# Editing a minibinder against urease subunit gamma

The target is urease subunit gamma from Nitrososphaerota.

Target sequence: MIYIKITVKGEPDTSPFTKIHQYSTKTDEEIFINSAIMIKDRLNRNLKININEAITIYSEFIVSELRKGRPIEQIQKNAACILRPEQVMIGVPETLRTISFEVTLDDESMNLIVLNTPIQISDYILKST

Starting binder sequence: NAELRRLIALLRAYLVEAAQVADRYKADPELSRQEQAIMLDLVARLVRRARRRIRELQAELAQ

Computed backbone of the complex, before any changes:
Amino acid sequence: MIYIKITVKGEPDTSPFTKIHQYSTKTDEEIFINSAIMIKDRLNRNLKININEAITIYSEFIVSELRKGRPIEQIQKNAACILRPEQVMIGVPETLRTISFEVTLDDESMNLIVLNTPIQISDYILKST
Amino acid sequence: NAELRRLIALLRAYLVEAAQVADRYKADPELSRQEQAIMLDLVARLVRRARRRIRELQAELAQ
């Protein structure tokens, strides 16, 4: 069983939003893992992914790392390195400025993973000189 | 001035991509109406910033 509550906070003055993903059966968990595999294939073909696909990539990475017993601090550090700005559609980095993942596996205690600006925002293109 | 012209070209390519991305968000069946509205508003804000940045760089070239 996998339960994930995702809270996304974008730029200042934008509304946050929350998504809940629950994978109750082994079949549901396999669908989740296969979705991440398909999205990774899209990235390997140089196709840009949308916000939901990006959230799926982070979610699967976090679940995999938690199942390996990796410390939370290491998971947060490593997760912040898995997507580059050229891999995502315009707006995705700015929408995902802060992402919190409240992950519960197999009725164990909840794990909180927080990513801050995990996809680089290119300030020099959009900033005044 | 070659760097300024390069940045302007990058921003113009960004605007072309942003228009395509806005169309893709409008048509994406996996986005809820709330998610679509959030993404389209953000794209519109980024387009306004890019257009403003182009004007600033063009003014610098004129100096």

All structures and outcomes here are computed predictions, and none has been tested in the lab.

## The two helices at the interface

Trial 1 makes the binder edits A9E, T for V at position 21 (V21T) and E35Q, and predicted binding is greatly improved. On helix 1, position 9 has no steady target contact either way, while T21 rests on target M89 and I90 as valine does. On helix 2, position 35 trades a salt bridge with target K19 for a hydrogen bond to target N52. No single edit can take the credit. All three carry forward into the parent, the best design so far, on which each new trial builds.

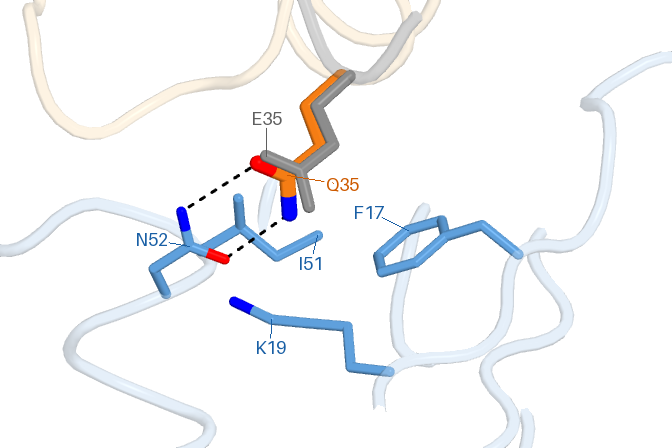
Binder edit E35Q near target F17, K19, I51 and N52, with the old side chain gray, the new one orange and target residues blue. Throughout, dashed lines are the polar contacts of just the one model drawn; a bond that most other predictions lack is treated as absent in the text.

Trial 2 tries Y25T, and predicted affinity decreases sharply. The parent's tyrosine, on helix 1, lies against target M89 and hydrogen bonds to the backbone of I90. With threonine, the binder cannot be placed reliably on the target. Threonine also has a hydroxyl, but probably lacks the reach and broad ring needed to do both jobs.

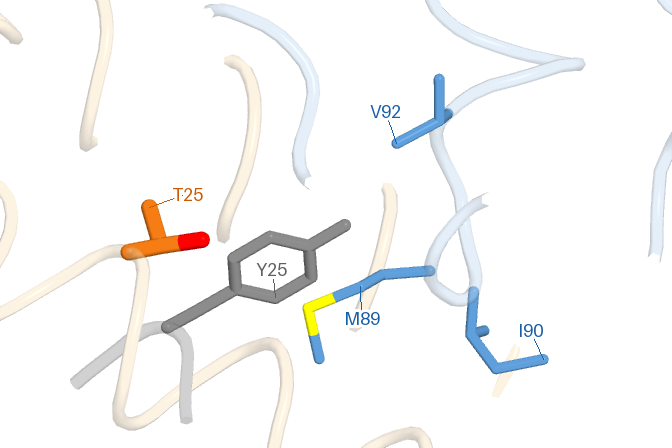
Binder edit Y25T beside target M89, I90 and V92.

In trial 3, R45N leaves predicted binding much reduced. This helix 2 arginine hydrogen bonds to target T14 and the backbone of D13, whereas asparagine makes no lasting contact. It is likely too short to reach that target loop.

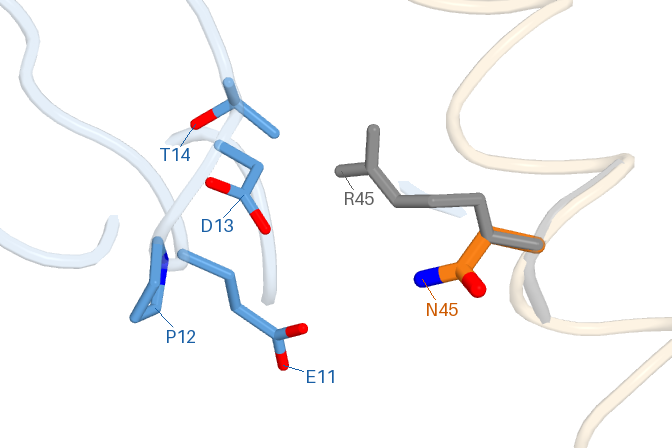
Binder edit R45N with target E11, P12, D13 and T14.

## Around target M89 to T95

Trial 4 combines T21L, D28V and L46Y, giving a large decrease in predicted affinity. Binder L21 keeps target I90 but loses M89. In the binder's loop, V28 replaces a hydrogen bond to target N50 with packing against N50 and M89. On helix 2, Y46 keeps leucine's contact with target E94, reaches I121, I125 and L126, and hydrogen bonds to E11 and R97. Binder R24 also loses its hydrogen bond to the target K48 backbone. The gains at position 46 may not repay the losses near the loop, or the ring itself may fit poorly.

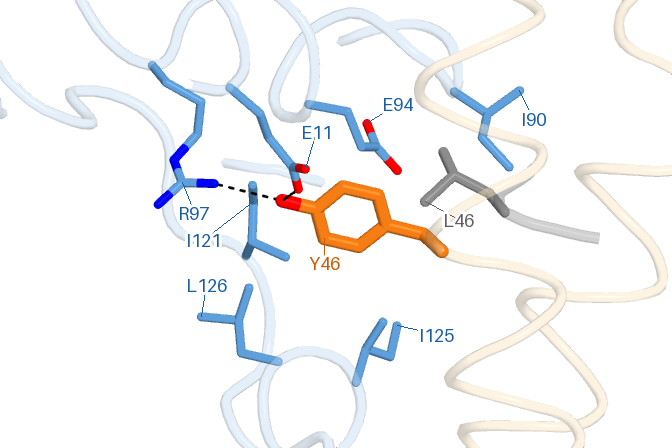
Binder edit L46Y among target E11, E94, R97, I121, I125 and L126.

Trial 5 makes the single edit L42M, and predicted affinity increases. On helix 2, methionine keeps leucine's contacts with target E11, G91 and E94 but gives up T95. Elsewhere, binder I38 settles against target F17, while binder R45 loses its hydrogen bond to target T14. The contacts offer no clear explanation, though a flexible, unbranched side chain may follow this surface more easily. M42 joins the parent.

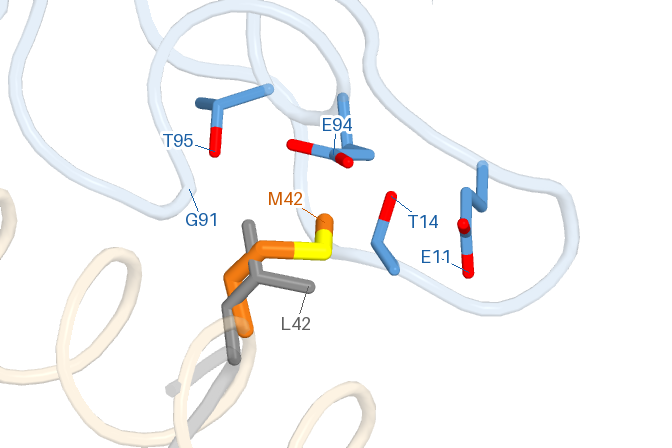
Binder edit L42M with target E11, T14, G91, E94 and T95.

With A18W, V43I and R53D in trial 6, predicted binding is strongly reduced, and no dependable pose emerges. In the parent, A18 on helix 1 and V43 on helix 2 only graze target I90, while R53 on helix 2 hydrogen bonds to the target K127 backbone. Tryptophan may be too bulky, and aspartate cannot donate a hydrogen bond as arginine does, but the effects cannot be separated.

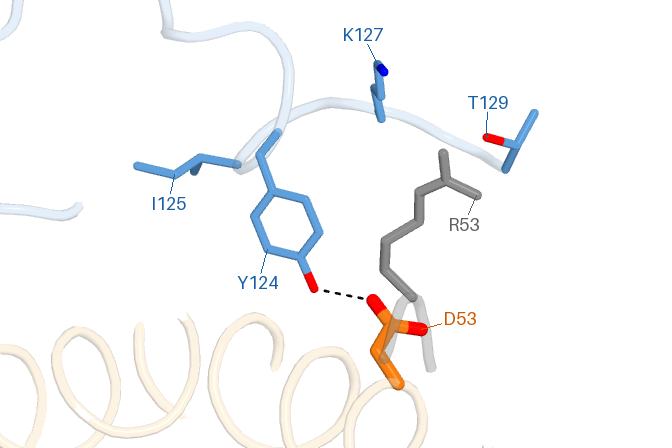
Binder edit R53D near target Y124, I125, K127 and T129.

Trial 7 tests M39Q, and predicted affinity decreases. This helix 2 methionine nestles among target I51, G91, V92 and T95. Glutamine retains I51 and hydrogen bonds to T95, but loses G91 and V92. The side chains are similar in length, so the result suggests that nonpolar packing is worth more here than a hydrogen bond, since burying an amide means stripping away its water.

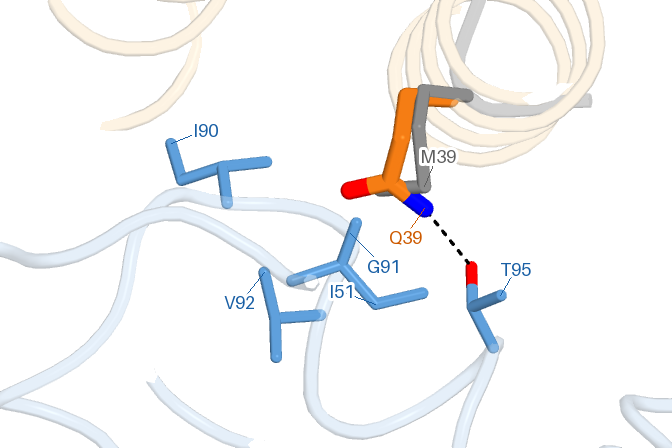
Binder edit M39Q among target I51, I90, G91, V92 and T95.

## Helix 1 and the region around the binder's loop

Trial 8 introduces Y14E, Y25K and R53F, and predicted binding is greatly reduced, with no reliable placement of the binder. The parent's Y14, on helix 1, covers target I90, I125 and L126, a hydrophobic patch that should suit glutamate poorly. The other edits remove the side chains that hydrogen bond to the target backbone at I90 and K127. Any of the three could contribute.

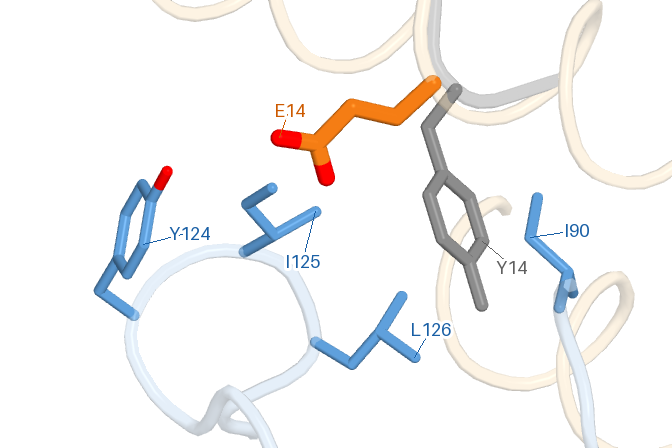
Binder edit Y14E, laid onto the parent's pose, with target I90, Y124, I125 and L126.

Trial 9 brings together Y25M, Q35M and E56T, and predicted affinity decreases. Binder M25 only brushes target I90, without tyrosine's backbone hydrogen bond or its packing on M89. Binder M35 exchanges the hydrogen bond to target N52 for contact with F17 and I51. Position 56, on helix 2, loses a marginal contact with target S128 and T129. The lost hydrogen bonds are plausible causes, as methionine is a poor substitute for a hydroxyl or an amide.

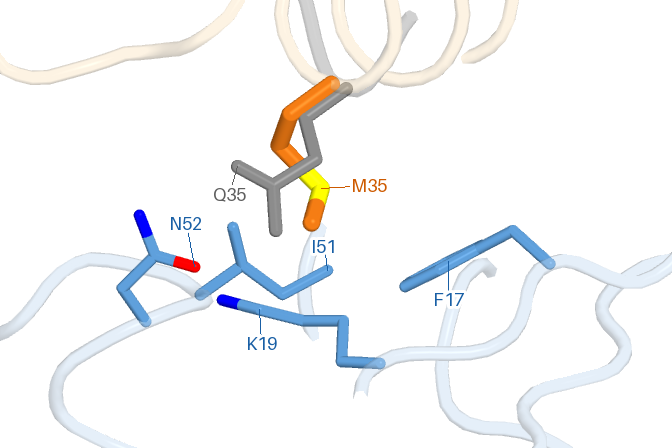
Binder edit Q35M beside target F17, K19, I51 and N52.

For trial 10, the edits are Y25M, L31Y and E56Y, and the decrease in predicted affinity is large. Binder M25 again hardly reaches target I90, and Y56 finds no steady partner. In the binder's loop, Y31 leans on target I51, which leucine only skims, while binder D28 loses its hydrogen bond to target N50. A disturbed loop may add to the cost of removing Y25.

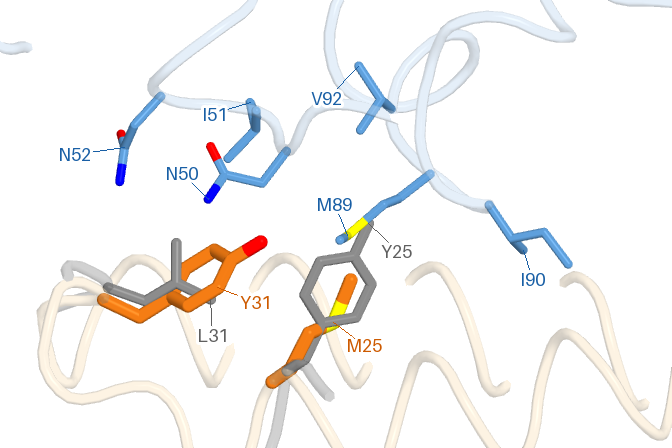
Binder edits Y25M and L31Y with target N50, I51, N52, M89, I90 and V92.

Trial 11 applies E17I, L31Q and R45H. Predicted binding is much reduced, and the binder's position becomes uncertain. Isoleucine cannot keep the salt bridge from E17, on helix 1, to target K48, and histidine may fall short of target T14, where R45 rests. Binder L31 has little direct contact to lose. Trial 3 makes the R45 edit a suspect, without clearing the others.

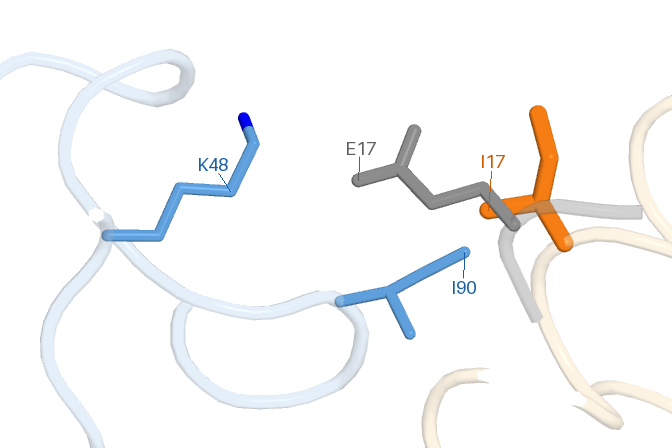
Binder edit E17I next to target K48 and I90.

After T21S in trial 12, predicted binding is essentially unchanged. Serine keeps threonine's contacts with target M89 and I90 and adds a hydrogen bond to the I90 backbone. Threonine's methyl group seems dispensable, or its loss offsets the new bond. The parent keeps T21.

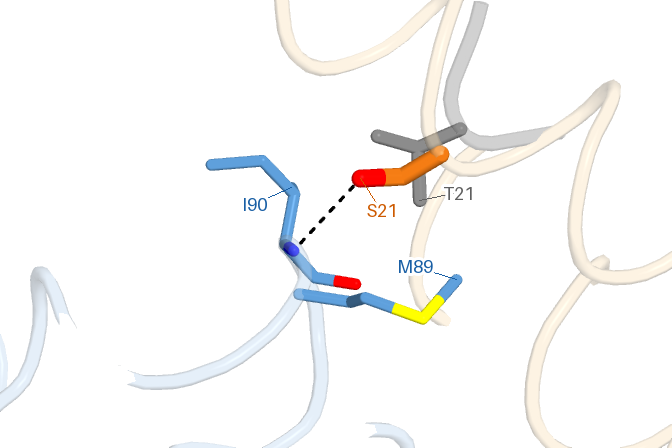
Binder edit T21S against target M89 and I90.

## Helix 2 and the connecting loop

Trial 13 shortens a side chain with Q35N, and predicted affinity decreases. Glutamine hydrogen bonds to target N52, whereas asparagine makes only glancing contact with target F17. Both carry an amide, so the likely issue is reach: asparagine is one methylene shorter.

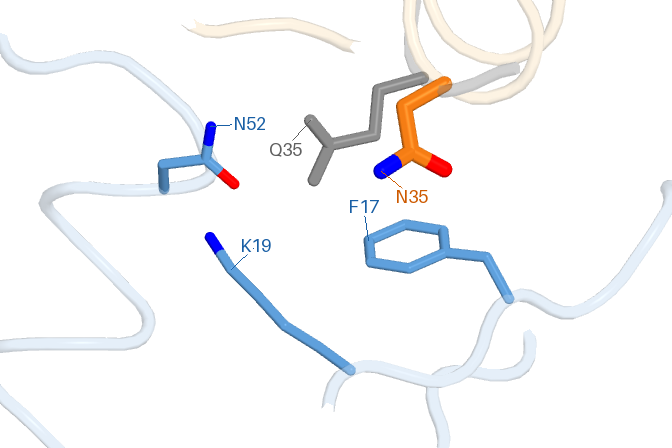
Binder edit Q35N near target F17, K19 and N52.

Trial 14 tests L46F, and predicted binding is sharply reduced. Leucine sits against target E94 and L126, while phenylalanine keeps L126 but swaps E94 for I90. Contacts appear elsewhere, including a salt bridge from binder R45 to target E11, so the size of the drop is hard to explain from contacts alone. Together with trial 4, it suggests that an aromatic ring fits this site poorly.

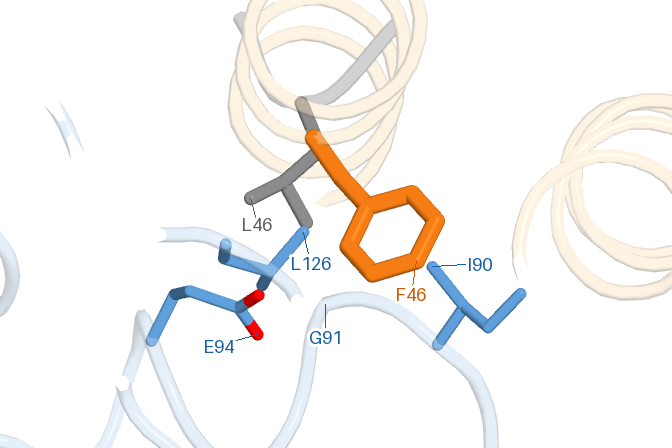
Binder edit L46F among target I90, G91, E94 and L126.

In trial 15, A19G, Y25E and M42E produce a steep decrease in predicted affinity. Binder E42 puts a negative charge beside target E11 and E94, where neutral methionine packs, so repulsion is likely. Binder E25 leaves target M89 and I90 to hydrogen bond with N50 and the I51 backbone. The hydrogen bonds to target N52 disappear, as does the salt bridge from binder R49 to target E11. Position 19 has no steady contact either way, though glycine may loosen helix 1.

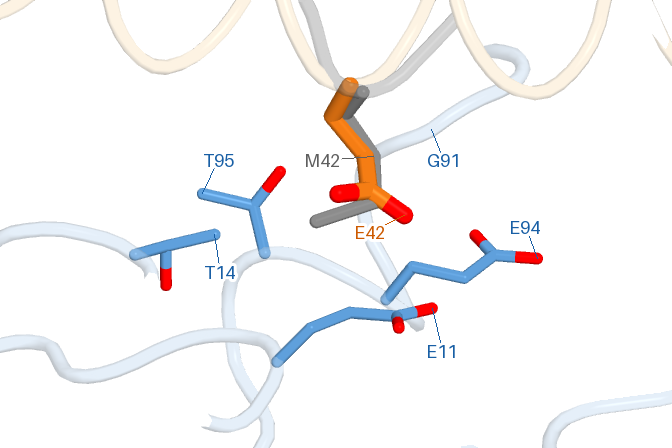
Binder edit M42E with target E11, T14, G91, E94 and T95.

Trial 16 makes L10V, L31Y and E56S, and predicted binding is greatly reduced. Binder positions 10, on helix 1, and 56 have at most faint contacts before and after. Binder Y31 presses on target N50, and the loop loses its hydrogen bonds from D28 to target N50 and from the E30 backbone to target N52. The D28 bond also vanishes in trial 10, which suggests that tyrosine displaces the loop, although L31Y is never tested alone.

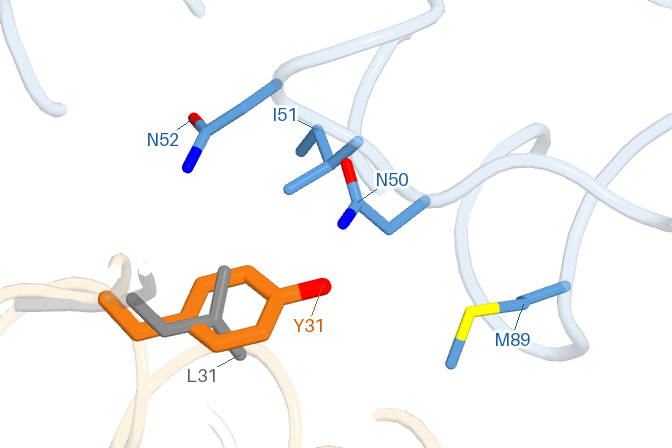
Binder edit L31Y beside target N50, I51, N52 and M89.

## What the target wants across the interface

The best design overall is the parent from trial 5, carrying A9E, V21T, E35Q and L42M. Its predicted binding is greatly improved over the start, and its interface is modelled with confidence.

Final binder sequence: NAELRRLIELLRAYLVEAAQTADRYKADPELSRQQQAIMLDMVARLVRRARRRIRELQAELAQ

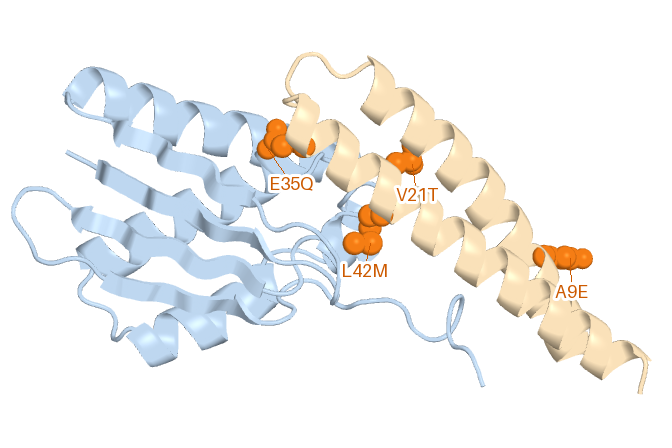
The whole final complex, with the target pale blue, the binder pale orange and side chains that differ from the start as orange spheres.

The predictions favor a binder that covers target M89 to T95 with well-fitted, mostly nonpolar side chains. Single edits support tyrosine at binder position 25, offering both a ring and a hydrogen bond, flexible methionines at 39 and 42, and leucine at 46. Either threonine or serine suits position 21.

Around that core, the predictions favor polar side chains with enough reach: binder Q35 for target N52, and binder R45 for the target loop at T14. Binder Y14 on the hydrophobic patch, E17 at target K48, D28 at target N50 and R53 at the target K127 backbone also look worth keeping, though that evidence comes only from combined edits.

The predictions argue against shortening binder residues 25, 35 or 45, making 39 polar, or placing a ring at 46. Less directly, they disfavor an acid at 42 and tyrosine at 31. New contacts alone are a poor guide, since several variants gain them while predicted affinity decreases.